An asparagine in a loop of small residues is the most distinctive feature of this site on methionyl-tRNA formyltransferase from Enterobacteriaceae. The binder is an antibody Fv of 228 residues. Nothing described here has been made or assayed, so all structures and binding effects are predictions.

The target sequence, possibly a single domain of the enzyme, is: MKDRPVKVWKASVIDTATNAAPGTILEANKQGIQVATGDGILNLLSLQPAGKKAMSAQDLLNSRREWFVPGNRLV

The starting Fv is: VH: QVQLQQSGAELVRPGASVTLSCKASGYTFIAYYIHWVKQTPVHGLEWIGTIDPYDGKAAYNQKFKGKAILTAGKSSSTAYMELRSLTSEDSAVYYCTGFRLYGDYWGQGTLVTVSA VL: DVVMTQTPLSLPVSLGDQASISCRSSQSLLRPNGSNLLHWYLQKPGQSPNLLIYKASNRASGVPDRFSGSGSGTDFTLKISRVEAEDLGVYFCSQFLQTRVTFGGGTKLEIK

Predicted structure:
């Protein structure tokens, strides 16, 4: 998400090793936005785009799916 | 149903080069690293290097720098390894793999035989 | 790079025995979050390696509970509580940190 910071209000942790660079979007669907970390997967559930209210990952994906394409990396 | 399908066995002469392929399916190719591993009876499993299909950057085991070249084709979802200046010491089974916690996905291996 | 040392190199057993395999790393594999990035694989004859244990102690999907992993930092152990014929093969410990991977030299589990 270049030049558009997004705050994470709610996330869950999937305690697994991943074979992916930290920040890689692994999945983006109704269950959340899964992002690789150095130690497991962070499933983003509630996010707040700059200048907007916090919203569910699904609502954000419905309006901004191009921000969270699997395989892309968050910076 | 992640699958890594490797190219077939190679019989090659010393001094030649060979390119092995590893076609991925069932997952987002650019999201995950692909590792290449050499197996011989003498040395067991040796990590050769790792390709990041997202940006094409590779990391190598020092032992294999100059021997192996790793690349990836995003549109074909295929990782490649070129082995250069082959000698009998390069005769081995070569695997591509993506290490995972919930499932194991290794290619089936490619036998390379270097013979005069 | 991290050096992984396995012992023993060969482990002859009778069916039903307990088996224990050691893996030592030259550097700590313990992450700040408490996870150990140490994994165990089994390669059965004629097959590719398959993941058994990830992050030192977690069984991979479909792995029987007779397999258990333990240890932290630099010293790790794989135990098989009751060896069955299908458990025969070569066991490897492995670590990876980001992109770099290291394997132990392997332990061949075989029937005496």
């Amino acid at each position: 998400m270049k030049d558009r910071p997004v705050k994470v209000w709610k996330a869950s942790v999937i305690d697994t090793a991943t074979n992916a660079a930290p920040g890689t979007i692994l999945e983006a669907n109704k269950q959340g936005i899964q992002v690789a970390t150095g130690d497991g997967i962070l499933n983003l559930l509630s996010l707040q785009p700059a200048g907007k209210k916090a919203m569910s990952a699904q609502d954000l994906l419905n309006s901004r799916r191009e921000w969270f394409v699997p395989g892309n990396r968050l910076v | 149903q992640v699958q890594l399908q490797q190219s077939g066995a190679e019989l090659v002469r010393p001094g030649a080069s060979v390119t092995l392929s590893c076609k991925a399916s069932g997952y987002t190719f650019i999201a995950y690293y692909i590792h290449w591993v050499k197996q011989t009876p003498v040395h067991g499993l040796e990590w050769i290097g790792t390709i990041d299909p997202y940006d094409g950057k590779a990391a190598y085991n020092q032992k294999f720098k100059g021997k192996a070249i790793l690349t990836a084709g995003k549109s074909s979802s295929t990782a490649y390894m070129e082995l250069r200046s082959l000698t009998s010491e390069d005769s081995a089974v070569y695997y591509c793999t993506g290490f995972r916690l919930y499932g194991d996905y290794w290619g089936q291996g490619t036998l390379v035989t270097v013979s005069a | 790079d991290v050096v992984m040392t396995q012992t023993p190199l060969s482990l002859p057993v009778s069916l039903g025995d307990q088996a224990s395999i050691s893996c030592r790393s030259s550097q700590s594999l313990l992450r700040p979050n408490g996870s150990n990035l140490l994994h165990w694989y089994l390669q059965k004859p004629g097959q590719s390696p398959n993941l058994l244990i990830y992050k030192a102690s977690n069984r991979a999907s479909g792995v029987p509970d007779r397999f258990s992993g333990s240890g932290s930092g630099t010293d790790f152990t794989l135990k098989i509580s009751r060896v069955e014929a299908e458990d025969l093969g070569v066991y490897f410990c492995s670590q990876f940190l980001q992109t770099r991977v290291t394997f132990g030299g392997g332990t061949k589990l075989e029937i005496k």

Heavy-chain and light-chain residues carry the prefixes H: and L:, and target residues carry none. Numbering is sequential along each chain and follows no antibody scheme. Each mutant is built on and compared with the incumbent, the best design up to that point.

In the starting complex, the asparagine, Asn19, hydrogen-bonds to H:His35 and to the backbone of H:Tyr33. Salt bridges join H:Asp52 to Arg73 and L:Lys55 to Asp15.

Evaluating H:threonine 28 to lysine, H:aspartate 52 to asparagine and L:glutamine 98 to serine together suggests much poorer binding. In the incumbent, H:Thr28 rests on Pro70 and L:Gln98 on Pro22. The mutant cannot be placed reliably on the target. Neutralizing H:Asp52 removes the charge that pairs with Arg73, a plausible cause, although the changes are not separated.

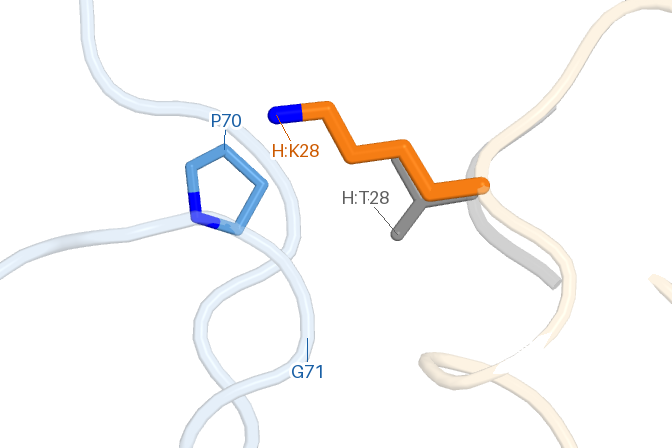
H:threonine 28 to lysine near Pro70 and Gly71, overlaid on the earlier pose, with the old side chain gray, the new one orange and target residues blue. The close-ups each come from a single predicted structure, whose polar contacts are dashed; only those that persist from model to model count as bonds in the text.

For H:tyrosine 33 to isoleucine, H:tyrosine 54 to asparagine and H:leucine 101 to phenylalanine, the predicted effect on binding is a large decrease. H:Tyr33 ordinarily covers Asn19, Ala20 and Ala21, H:Tyr54 lies against Gly71 and Arg73, and H:Leu101 meets Thr16 and Ala17. All three heavy-chain binding loops are altered at once, and no dependable complex emerges.

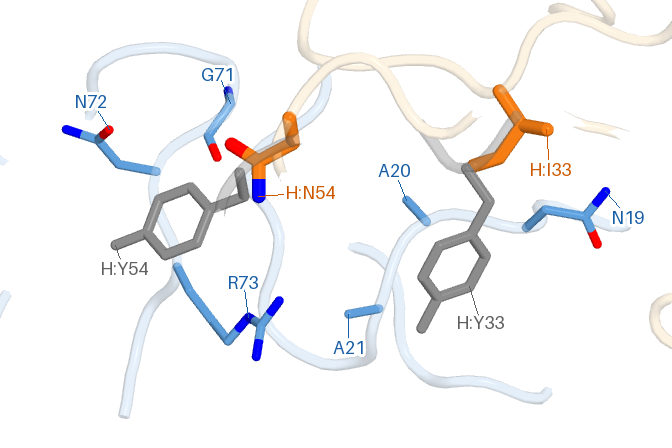
H:tyrosine 33 to isoleucine and H:tyrosine 54 to asparagine, with Asn19 to Ala21 and Gly71 to Arg73.

On L:leucine 97 to tyrosine, the computed verdict is better binding. This CDR-L3 leucine has no stable target contact, whereas the longer tyrosine just reaches Gly38 and Asp39. Its hydroxyl may suit that polar edge, but so light a contact hardly explains the gain, especially as H:Thr28 leaves Pro70 and L:Gln98 leaves Pro22. The mutant becomes the incumbent.

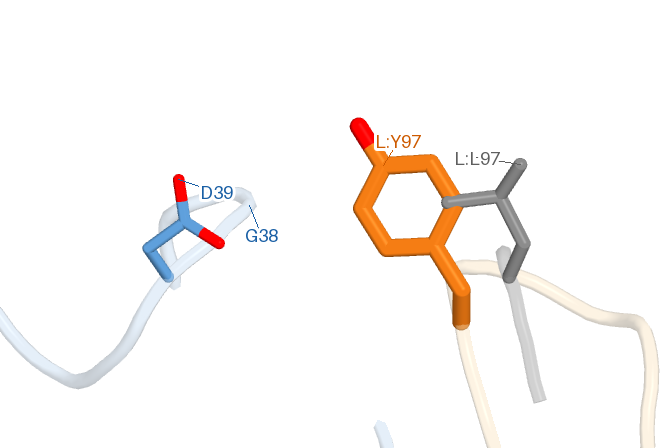
L:leucine 97 to tyrosine beside Gly38 and Asp39.

Per the model, combining H:isoleucine 30 to tyrosine, H:glycine 103 to leucine and L:asparagine 33 to arginine probably raises affinity. The pose shifts. Position H:30 trades packing on Gly71 for packing on Arg73, to which its backbone also hydrogen-bonds. H:Leu103 sets a side chain against Asn19, where glycine has no steady contact. Position L:33 leaves the Asp39 backbone for that of Val13, and both packs on Asp15 and bonds to it through its own main chain.

Elsewhere, H:Ala31 gains backbone hydrogen bonds to Ala21 and Thr24, and H:Thr28 bonds to the Gly71 backbone, while H:Tyr32, H:Tyr33 and H:Tyr54 shed some packing. The credit belongs to the set, and all three changes are kept.

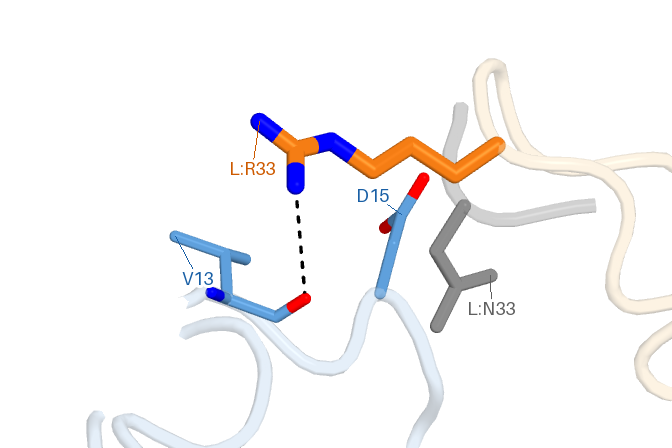
L:asparagine 33 to arginine with Val13 and Asp15, the earlier binder overlaid on the new pose.

Introduced into the incumbent, H:tyrosine 33 to threonine produces a large predicted loss in binding. The tyrosine spans Asn19, Ala21 and Pro22, and its backbone hydrogen-bonds to Asn19. With threonine, the model finds no convincing binding mode. Since threonine offers the same backbone groups, the broad ring is probably what holds this part of CDR-H1 against the target loop.

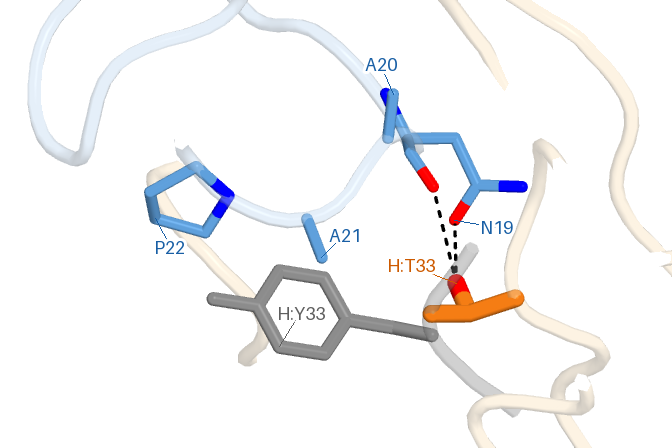
H:tyrosine 33 to threonine beside Asn19, Ala20, Ala21 and Pro22.

Modelling H:leucine 101 to tyrosine suggests poorer binding. In the shifted pose, this CDR-H3 leucine touches Leu26 and forms a main-chain hydrogen bond with Asn19. Tyrosine loses both and packs on Thr16, Thr18 and Ile41 instead. H:Thr28 and H:Tyr30 also lose their hydrogen bonds, despite new packing nearby. The ring seems to find room only at the expense of backbone pairing.

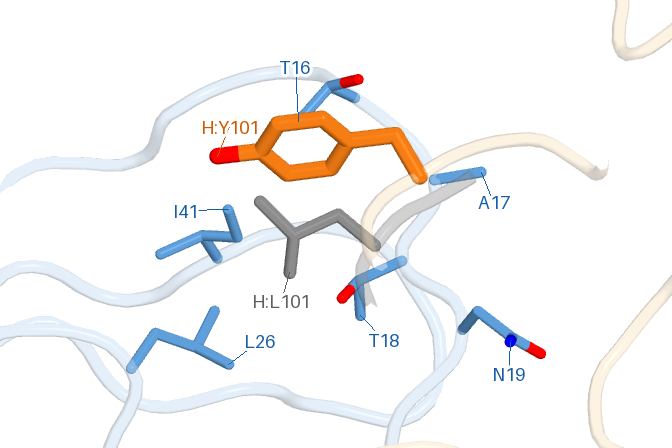
H:leucine 101 to tyrosine among Thr16 to Asn19, Leu26 and Ile41.

For H:aspartate 52 to leucine, H:glycine 98 to valine and H:leucine 103 to phenylalanine, the expected effect on binding is a steep decrease. H:Leu52 packs on Ala21 but cannot replace the salt bridge to Arg73. Neither H:Val98 nor H:Phe103 keeps its predecessor's contact with Asn19, and H:Tyr30 parts from Arg73. Lost charge pairing and crowding near Asn19 may both contribute.

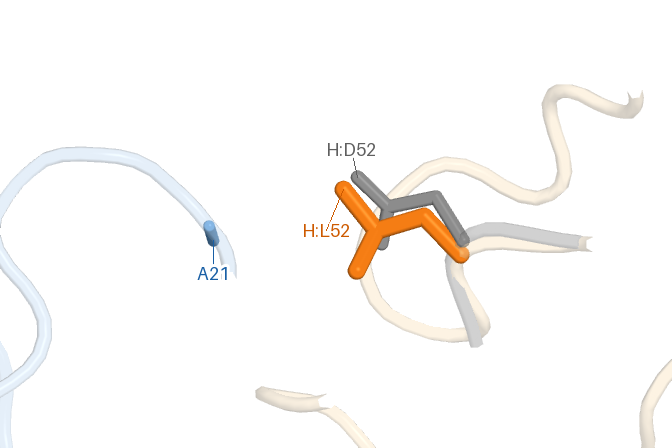
H:aspartate 52 to leucine with Ala21, the earlier binder overlaid on the new pose.

On H:tyrosine 54 to arginine, the predicted call is worse binding. The CDR-H2 tyrosine now lies on Val75. Arginine gives up that hydrophobic contact, hydrogen-bonds to the Leu74 backbone and presses against Arg73. Repulsion between the neighbouring positive charges likely outweighs the new bond.

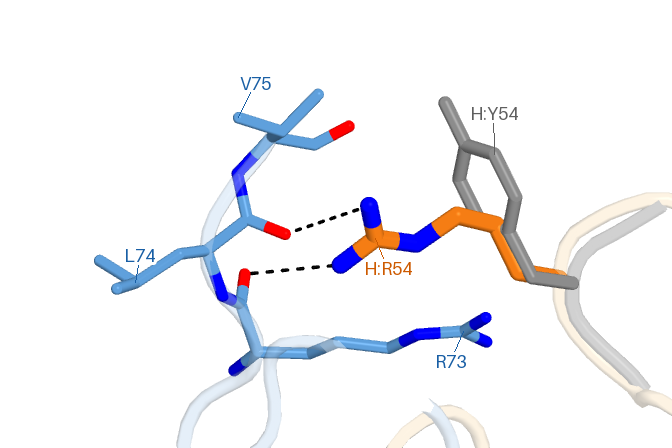
H:tyrosine 54 to arginine beside Arg73, Leu74 and Val75.

Per the model, L:tyrosine 97 to arginine probably leaves affinity about the same. In the current pose, the tyrosine packs on Asp39 and hydrogen-bonds to it. Arginine forms no salt bridge there and only grazes Ala17. New packing of H:Tyr102 on Thr18 and L:Gln98 on Gly38 may offset the loss. The incumbent keeps its tyrosine.

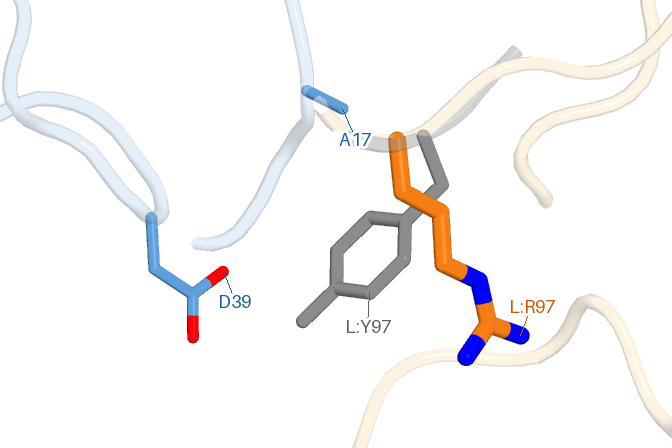
L:tyrosine 97 to arginine with Ala17 and Asp39.

Introduced together, H:glycine 98 to isoleucine, H:leucine 103 to tyrosine and L:arginine 33 to asparagine produce a large computed loss in binding. No reliable pose remains. The heavy-chain changes again add bulk beside Asn19, while the reversion removes the arginine that reaches Val13 and Asp15. Crowding would fit the earlier result with valine and phenylalanine, but neither mutant isolates it.

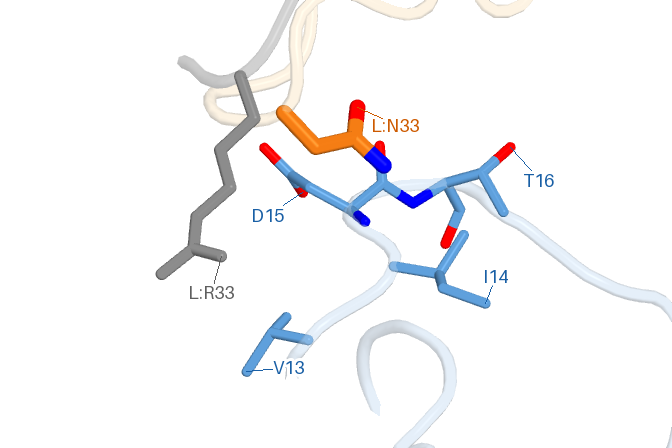
L:arginine 33 to asparagine near Val13 to Thr16, overlaid on the earlier pose.

Evaluating H:threonine 28 to asparagine, H:arginine 100 to alanine and L:serine 35 to aspartate suggests better binding. The hydrogen bond from H:28 moves from the Gly71 backbone to Asn72. Alanine replaces a long arginine that only skims Asn19, Ala20, Leu26 and Glu27. Where serine brushes Asp15 and Thr16, L:Asp35 packs on Thr16 and hydrogen-bonds to it.

H:Tyr33 regains Ala20 and H:Tyr102 meets Thr18, although packing on Arg73 and Thr24 thins. Better-matched polar groups and less bulk may let the loops settle, but the individual shares are unknown. All three changes enter the incumbent.

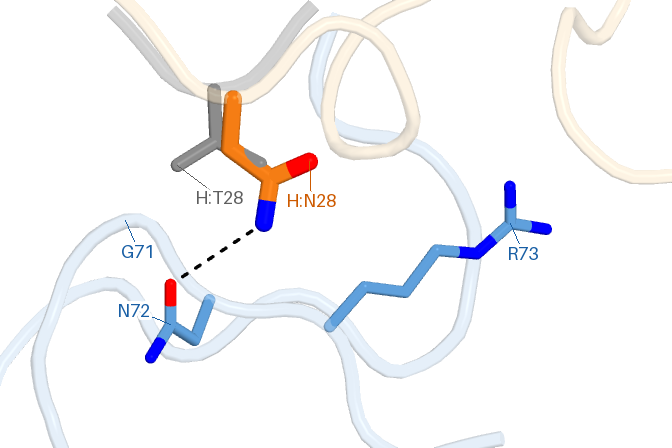
H:threonine 28 to asparagine beside Gly71, Asn72 and Arg73.

For H:tyrosine 30 to leucine, H:tyrosine 33 to histidine and L:proline 32 to tyrosine, the predicted effect on binding is a decrease. H:Leu30 preserves the backbone bond to Arg73. L:Tyr32 gains a backbone bond to Asp15, which proline cannot donate, but L:Arg33 loses its own. H:His33 retains the hydrogen bonds to Asn19 yet packs only on Ala21. Reduced coverage by the smaller ring is a plausible contributor.

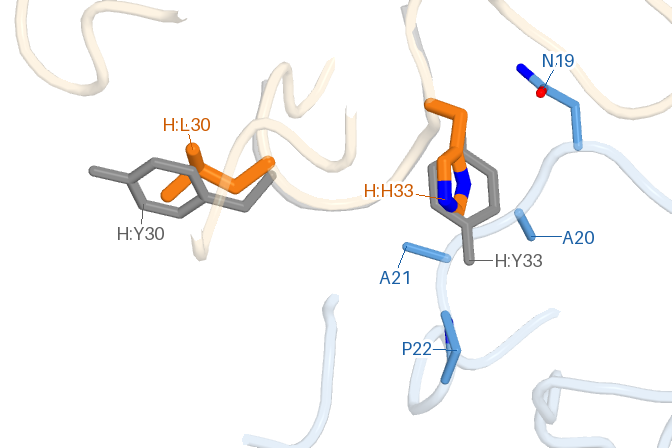
H:tyrosine 33 to histidine and H:tyrosine 30 to leucine, with Asn19 to Pro22.

On L:aspartate 35 to asparagine, L:lysine 55 to histidine and L:phenylalanine 96 to leucine, the computed verdict is no clear difference in binding. L:Asn35 turns from Thr16 to the Asp15 backbone, while L:His55 supplies a hydrogen bond to Thr16, which the lysine by now scarcely contacts. L:Leu96 packs on Thr18 and Asn19 as phenylalanine does. The exchanges appear to balance, and the incumbent stays.

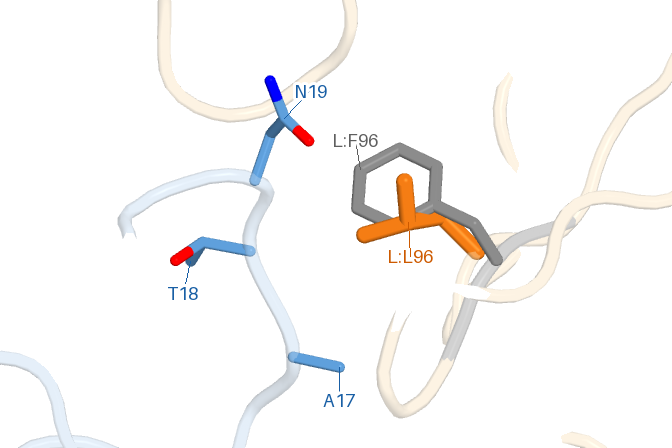
L:phenylalanine 96 to leucine beside Ala17, Thr18 and Asn19.

Per the model, combining H:alanine 31 to proline, H:tyrosine 33 to isoleucine and H:tyrosine 102 to glutamate probably lowers affinity sharply. The mutant has no trustworthy placement. Proline lacks an amide hydrogen and constrains a backbone that bonds to Ala21 and Thr24. The other changes strip the rings from Asn19 to Pro22 and from Thr18. Any of these could be responsible.

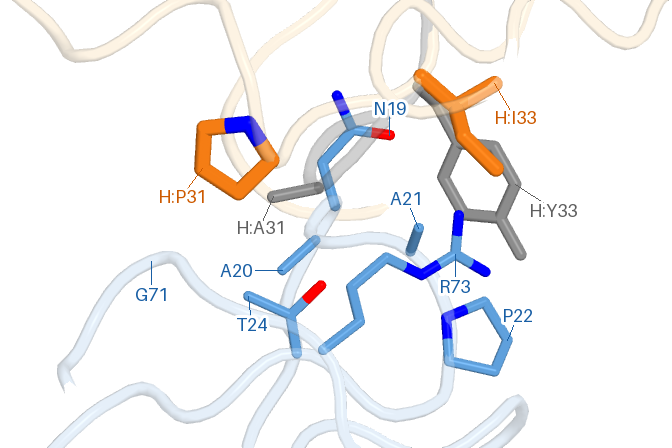
H:tyrosine 33 to isoleucine and H:alanine 31 to proline, with Asn19 to Pro22, Thr24, Gly71 and Arg73.

Introduced into the incumbent, H:leucine 103 to phenylalanine, L:arginine 31 to serine and L:proline 32 to alanine produce a large predicted loss in binding. Serine cannot sustain the salt bridge that L:Arg31 now makes with Asp15, and alanine may loosen CDR-L1. An aromatic ring also replaces the leucine on Asn19. With the pose unresolved, these explanations remain tentative.

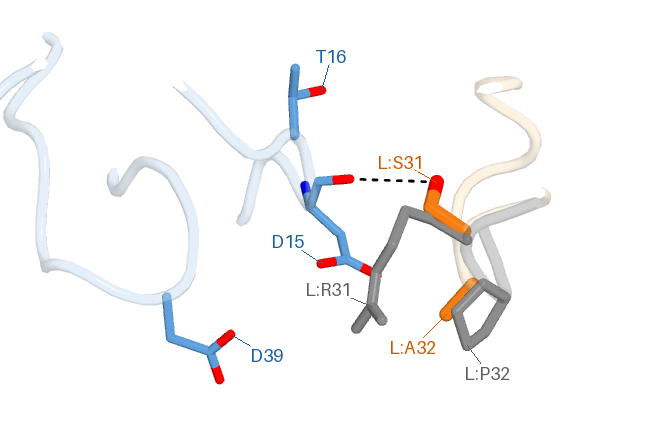
L:arginine 31 to serine and L:proline 32 to alanine near Asp15, Thr16 and Asp39.

Modelling L:arginine 33 to aspartate suggests poorer binding. Aspartate still packs on Asp15 but loses the backbone hydrogen bond to it, and L:Asp35 and L:Leu37 no longer pack on Thr16. Facing one carboxylate with another probably unsettles CDR-L1, and a new backbone bond from H:Ala100 to Asn19 does not compensate.

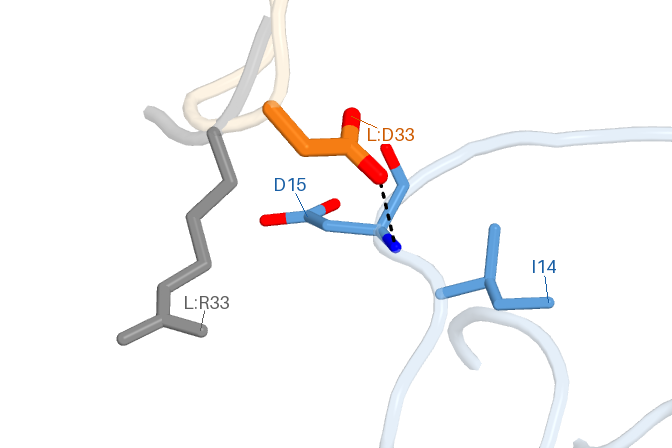
L:arginine 33 to aspartate beside Ile14 and Asp15.

For H:tyrosine 33 to leucine, H:histidine 35 to tyrosine and L:glutamine 98 to asparagine, the expected effect on binding is a large decrease. H:Leu33 keeps the main-chain pairing with Asn19 but loses its other bond to that residue and packs only on Ala21. H:Tyr35 leans on Asn19 without the histidine's hydrogen bond, and L:Asn98 stays peripheral near Gly38. A weakened hold on Asn19 is the likeliest explanation.

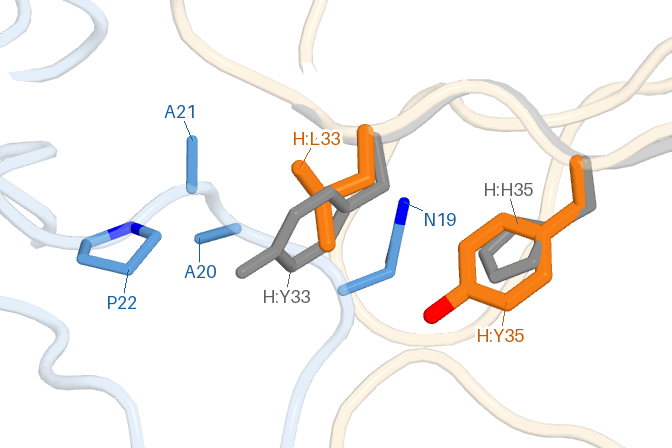
H:tyrosine 33 to leucine and H:histidine 35 to tyrosine, with Asn19 to Pro22.

On H:tyrosine 32 to asparagine, the predicted call is far worse binding. The tyrosine packs on Ala20, and without it the model cannot settle on a complex. That modest contact does not account for the size of the effect, so the ring may also support the shape of CDR-H1.

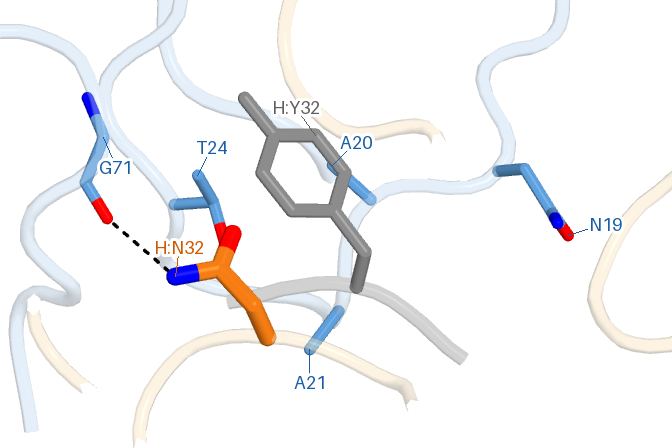
H:tyrosine 32 to asparagine near Asn19 to Ala21, Thr24 and Gly71.

The best design overall is the last incumbent: VH: QVQLQQSGAELVRPGASVTLSCKASGYNFYAYYIHWVKQTPVHGLEWIGTIDPYDGKAAYNQKFKGKAILTAGKSSSTAYMELRSLTSEDSAVYYCTGFALYLDYWGQGTLVTVSA VL: DVVMTQTPLSLPVSLGDQASISCRSSQSLLRPRGDNLLHWYLQKPGQSPNLLIYKASNRASGVPDRFSGSGSGTDFTLKISRVEAEDLGVYFCSQFYQTRVTFGGGTKLEIK

It differs from the start in carrying H:Asn28, H:Tyr30, H:Ala100, H:Leu103, L:Arg33, L:Asp35 and L:Tyr97. It is predicted to bind far better than the starting Fv, and its interface is modelled with confidence.

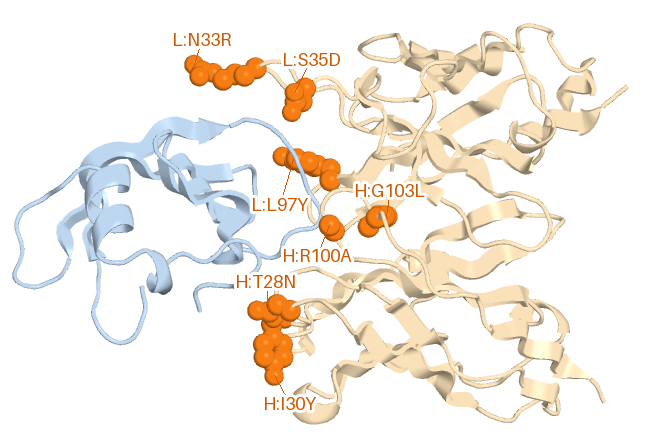
The final complex, with the target pale blue, the binder pale orange and side chains that differ from the start as orange spheres.

The predictions favor a binder that encloses Asn19 and follows the backbone of its loop. Tyrosines at H:32 and H:33 cover Asn19 to Pro22, H:His35 supplies a side-chain hydrogen bond, and the main chain at H:31, H:33, H:98 and H:101 bonds to the target. Leucine is preferred to tyrosine at H:101. Glycine at H:98 and leucine at H:103 also look worth keeping, although bulkier replacements appear only alongside other changes.

On the flanks, the predictions favor complementary charge: arginines at L:31 and L:33 facing Asp15, and aspartate at H:52 facing Arg73, with tyrosine at H:54 on Val75. Polar side chains at H:28 and L:35 suit Asn72 and Thr16, and tyrosine is preferred to leucine at L:97, though arginine does about as well. The changes to avoid are shrinking the rings at H:32 and H:33, disturbing the hydrogen bonds to Asn19, and placing a like charge beside Asp15 or Arg73.